The binder covered a patch of strands and loops, bordered by one helix, on a DUF6221 family protein from Streptomyces. This surface mixed aromatic and aliphatic side chains with charged ones, and the 63-residue minibinder met it with two helices and the loop between them. All structures and outcomes here were predicted by computation, not measured in a laboratory.

Target sequence: MDDLVQFLRDRLDEDEQTAARAAGISSDTPASPRWYALLESVKRGWELFTDQRRLVASPLNEFDARHAARHDPARVLAEVDARRQIVDLHGPLHVQGDPITGCTTCSWRDEMDDLHVEWPCPTLRLLGVPDADHPDYREEWRPNA

Starting binder: SDLSPEEVKDNKLILKSQLDVLHQDPGPGHLVIDELQIIEEKAKNHPELQKYVSEIKKIIEAQ

The binder's first helix lay against target Y36, L38, L39, E40, V42, W46 and R66. Its loop met target R34 and Y36, and its second helix reached target Y36, D51 and R53. Every mutation was made in the binder, on the running best, which at first was the starting design.

## D10->V and V21->L

Binder D10 rested against target V42, and V21 against target Y36 and L38. The double mutant was computed to be strongly unfavorable and had no reliable bound pose. Leucine may have crowded the strand, but neither mutation was tested alone.

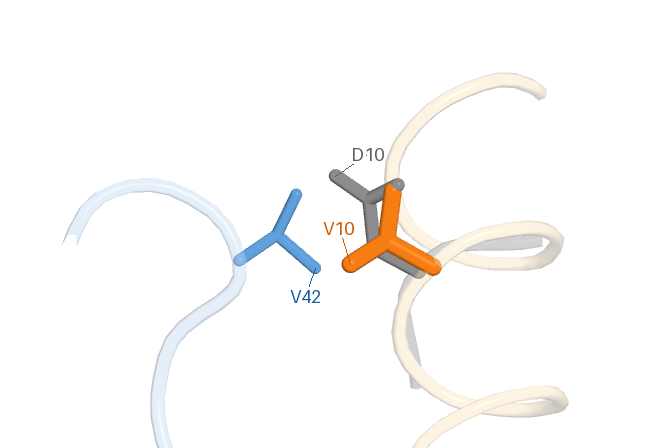
D10->V near target V42, overlaid on the earlier pose, with the old side chain gray, the new one orange and the target blue. Each close-up shows one of several predicted models, with close polar atoms joined by dashes; a bond that most other predictions lack is treated as absent in the text.

## P28->A and G29->Y

Loop residue P28 touched target Y36, while G29, in the second helix, had no lasting contact. This mutant was superior by the score and became the running best. A28 still touched target Y36, Y29 found no steady partner, and binder V32 now met target L38. The helix may have settled differently, through either mutation or both.

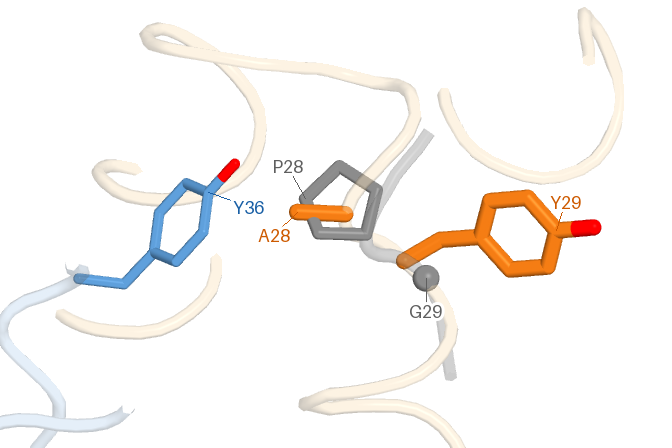
P28->A and G29->Y with target Y36.

## L31->I

In the second helix, L31 lay against target Y36 and R53, its backbone hydrogen-bonded to the latter. Isoleucine was computed to be about neutral, so leucine stayed. I31 kept those interactions and added target L38 and D51, without evident benefit.

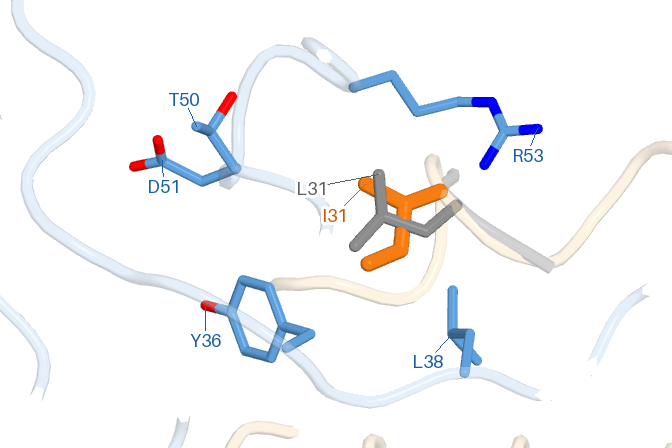
L31->I among target Y36, L38, D51 and R53.

## V21->A

V21, in the first helix, leaned on target Y36. The mutant was inferior by the score. Alanine only grazed target A37 and L38, suggesting that valine's extra methyl groups supplied useful packing against the aromatic ring.

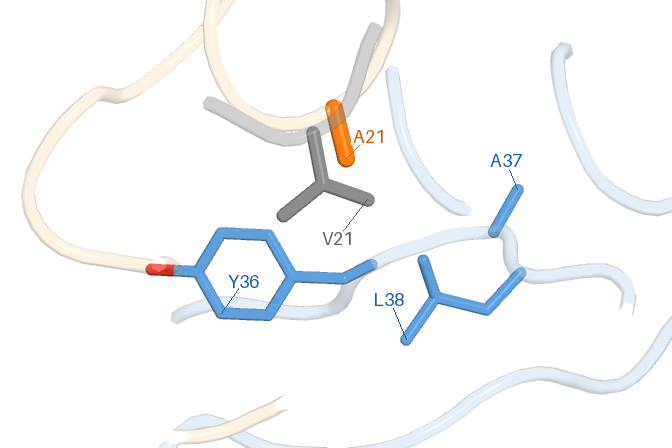
V21->A beside target Y36, A37 and L38.

## H23->S and Q24->D

Near the end of the first helix, H23 had no steady partner and Q24 touched target Y36. The pair was computed to be favorable and was carried forward. S23 also lacked a steady contact, while D24 just brushed target R34. An acid near that arginine may have helped, although no salt bridge appeared and the mutations were not separated.

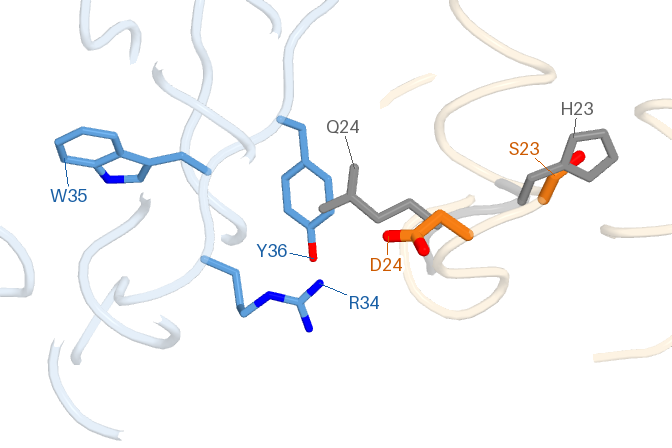
H23->S and Q24->D with target R34, W35 and Y36.

## S17->I

S17, in the first helix, sat against target L38, L39 and W46 and hydrogen-bonded to the L39 backbone. Its replacement was far inferior by the score. No dependable pose emerged, plausibly because isoleucine removed the hydroxyl and added bulk in a tight space.

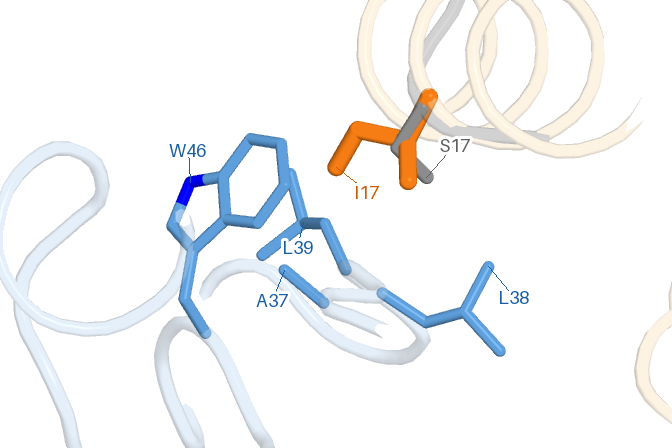
S17->I overlaid on the earlier pose, with target L38, L39 and W46.

## I14->R and D20->K

Binder I14 covered target L39 and E40, and D20 formed a salt bridge with target R66. Together the mutations were computed to be highly unfavorable. R14 traded its packing for a hydrogen bond to the target E40 backbone, and K20 put a positive charge beside target R66. Contacts at binder D10 and H30 shifted too. Both repulsion and lost packing could have contributed.

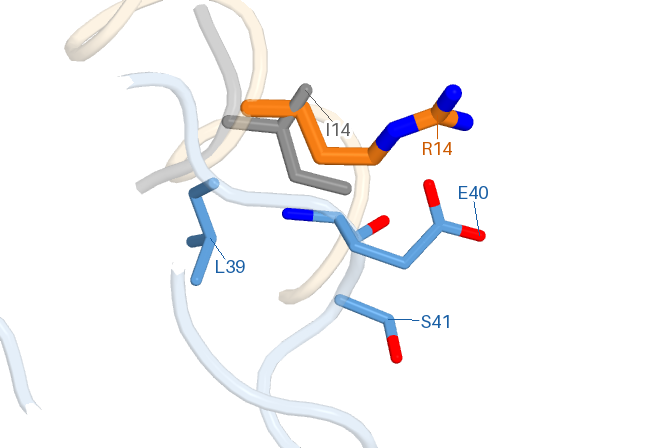
I14->R with target L39, E40 and S41.

## I14->V and S17->Y

I14 touched target L39 and E40, while S17 bonded to the target L39 backbone beside W46. By the score, this mutant was far inferior. It could not be placed with confidence. An oversized residue at 17 would fit the isoleucine result, though shortening I14 may also have mattered.

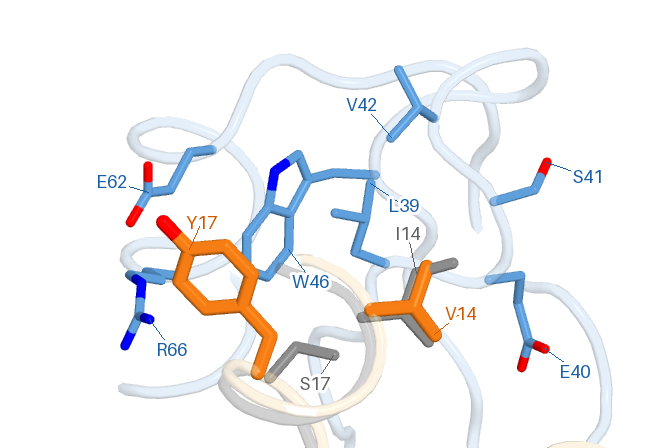
I14->V and S17->Y with target L39, E40, W46 and R66.

## D20->E

Binder D20 paired with target R66. Lengthening the acid was computed to be unfavorable. E20 retained the salt bridge, so the contacts did not explain the loss; perhaps the more flexible side chain cost more to hold in place.

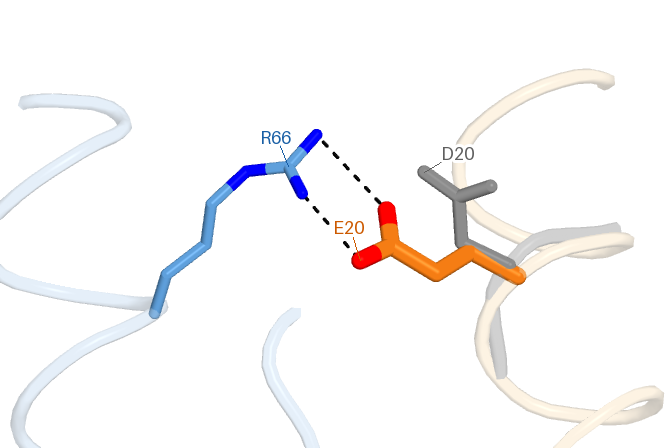
D20->E opposite target R66.

## I14->Q and L31->Y

I14 lay on target L39 and E40, and L31 on target Y36 and R53. The combination was markedly inferior by the score and gave no trustworthy pose. Added polarity at 14 or a bulky ring at 31 could have been responsible.

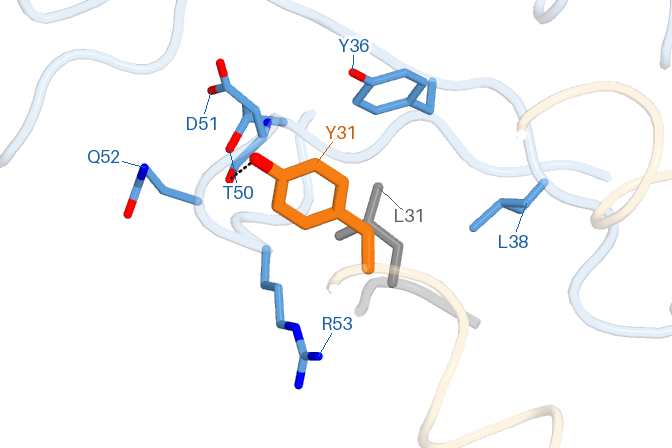
L31->Y with target Y36, L38, D51 and R53.

## Q18->T and V32->I

Both binder residues met target L38, Q18 only faintly and V32 more fully. This mutant was computed to be strongly unfavorable. I32 kept its contact, whereas T18 had no steady one. Threonine's weak helix preference may have hurt, but its effect was not isolated.

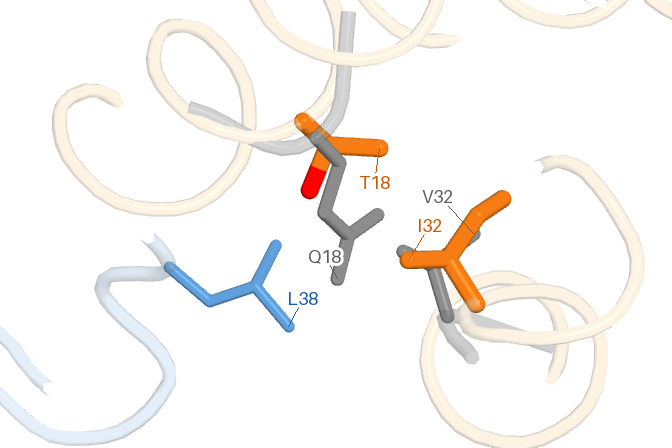
Q18->T and V32->I around target L38.

## E35->L

E35, in the binder's second helix, skimmed target E40. Leucine was superior by the score and joined the running best. It settled against target E40, probably replacing repulsion between two acids with packing along the glutamate's aliphatic stem.

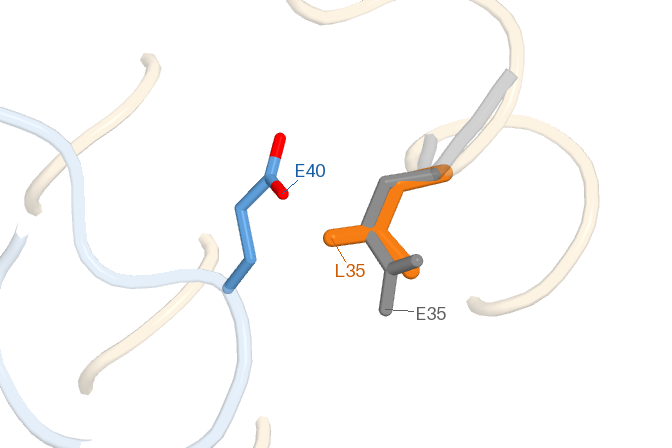
E35->L next to target E40.

## S17->F and D25->W

S17 bonded to the target L39 backbone, while loop residue D25 made a salt bridge with target R34 and a hydrogen bond with target Y36. Changing both was computed to be very unfavorable. No credible pose remained, perhaps because two small polar anchors had given way to large rings.

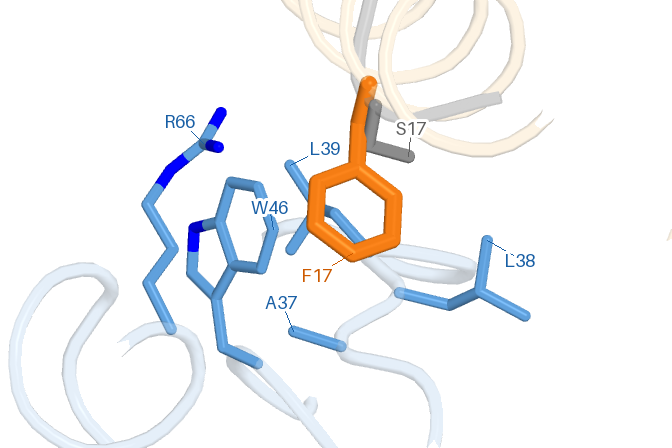
S17->F overlaid on the earlier pose, with target L38, L39, W46 and R66.

## D10->F and Q18->K

Binder D10 contacted target V42, and Q18 grazed target L38. The mutant was far inferior by the score. Its placement was uncertain, leaving no contacts to show which mutation did the damage.

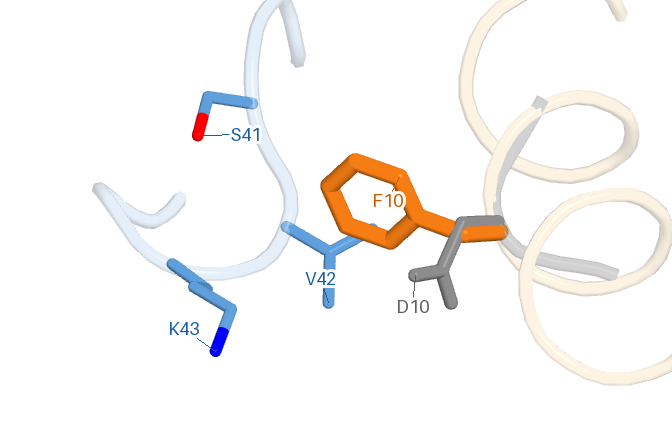
D10->F overlaid on the earlier pose, with target S41, V42 and K43.

## L31->M

Binder L31 still rested on target Y36 and R53. Methionine was roughly level by the score and was not adopted. It also reached target L38, F49 and D51, but binder V32 lost target L38, so gains and losses may have cancelled.

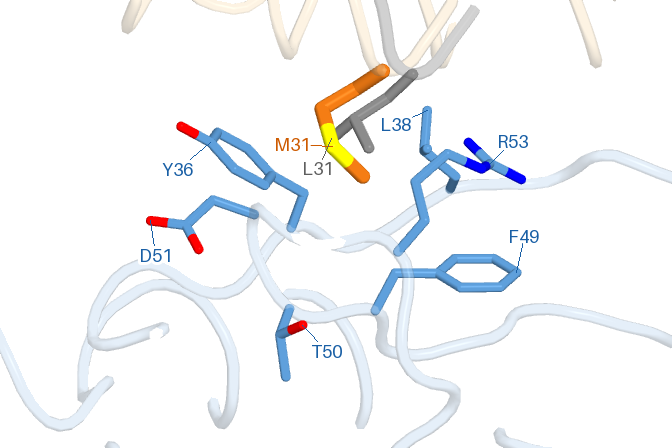
L31->M among target Y36, L38, F49, D51 and R53.

## L13->R and Q18->E

In the first helix, L13 lightly touched target L39 and V42, as Q18 did target L38. The pair was computed to be highly unfavorable, with no reliable pose. New charges beside these nonpolar target residues may have been costly.

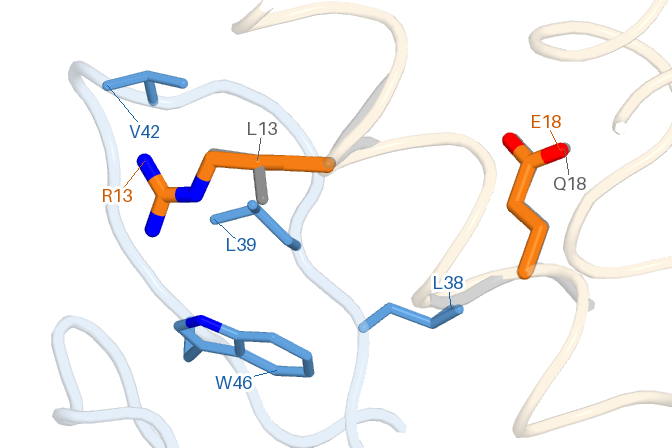
L13->R and Q18->E with target L38, L39, V42 and W46.

## L31->E and L35->V

Binder L31 met target Y36 and R53, and L35 met target E40. This mutant was greatly inferior by the score. No convincing complex was predicted. Glutamate may have suited the packing site near target D51 poorly, and valine may have been too short to replace L35.

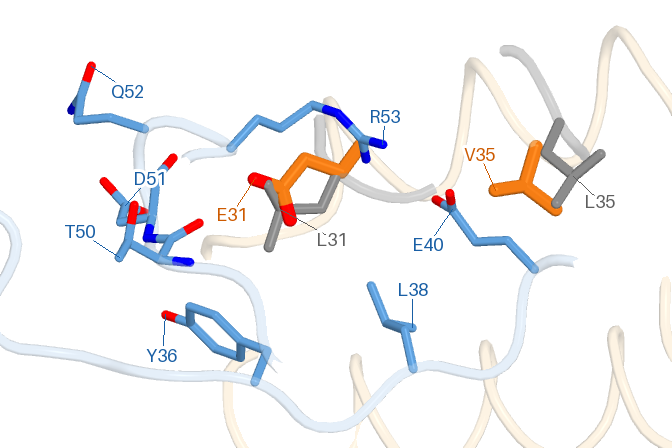
L31->E and L35->V overlaid on the earlier pose, with target Y36, E40, D51 and R53.

## Q18->N

Binder Q18 made only glancing contact with target L38. Shortening it was computed to be strongly unfavorable. N18 still grazed target L38, but binder V32 lost its contact there. Glutamine may have supported the helix or its neighbors, which would fit the other losses involving position 18, though its direct contacts explained little.

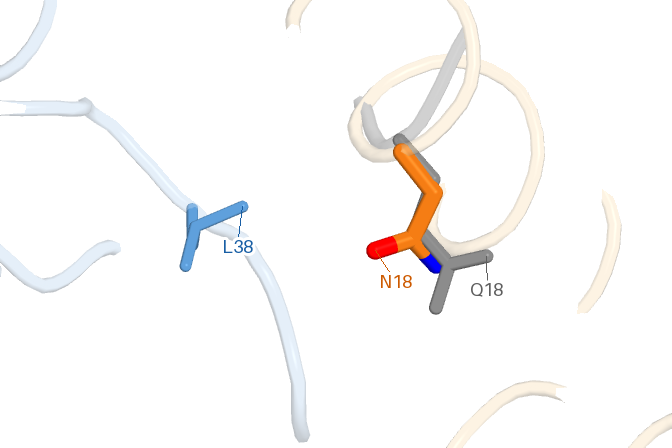
Q18->N beside target L38.

## The best design and what the target favored

The overall best carried P28->A, G29->Y, H23->S, Q24->D and E35->L. It was far superior to the start by the score, and its interface was predicted with confidence.

Final binder: SDLSPEEVKDNKLILKSQLDVLSDDPGAYHLVIDLLQIIEEKAKNHPELQKYVSEIKKIIEAQ

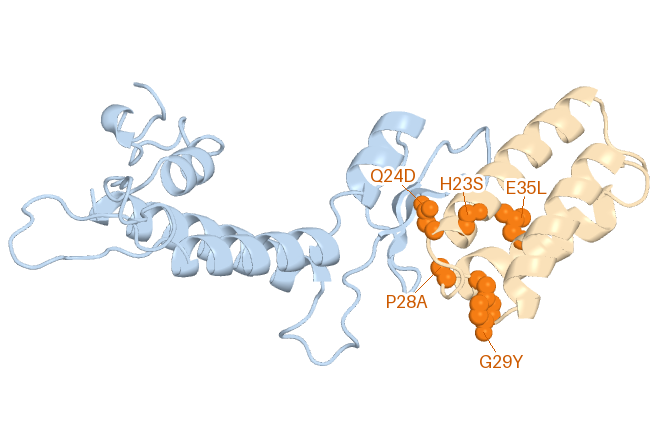
The final complex, with the target pale blue, the binder pale orange and side chains that differ from the start as orange spheres.

The predictions favored small polar anchors on the binder: serine at 17 for the target L39 backbone, aspartate rather than glutamate at 20 for target R66, and aspartate at 25 for target R34 and Y36. Binder H30 bonded to the target D51 backbone but was never varied. Around these, the predictions favored aliphatic packing, with I14 on target L39, V21 on target Y36, V32 on target L38 and L35 on target E40. Leucine, isoleucine and methionine served about equally at 31.

The clearest things to avoid were bulk at 17, alanine at 21, an acid at 35 and replacing Q18, however slight its contact looked. Positive charge facing target R66, nonpolar residues at 10 and polar ones at 14 or 31 also fared badly in the predictions, but only double mutants tested them.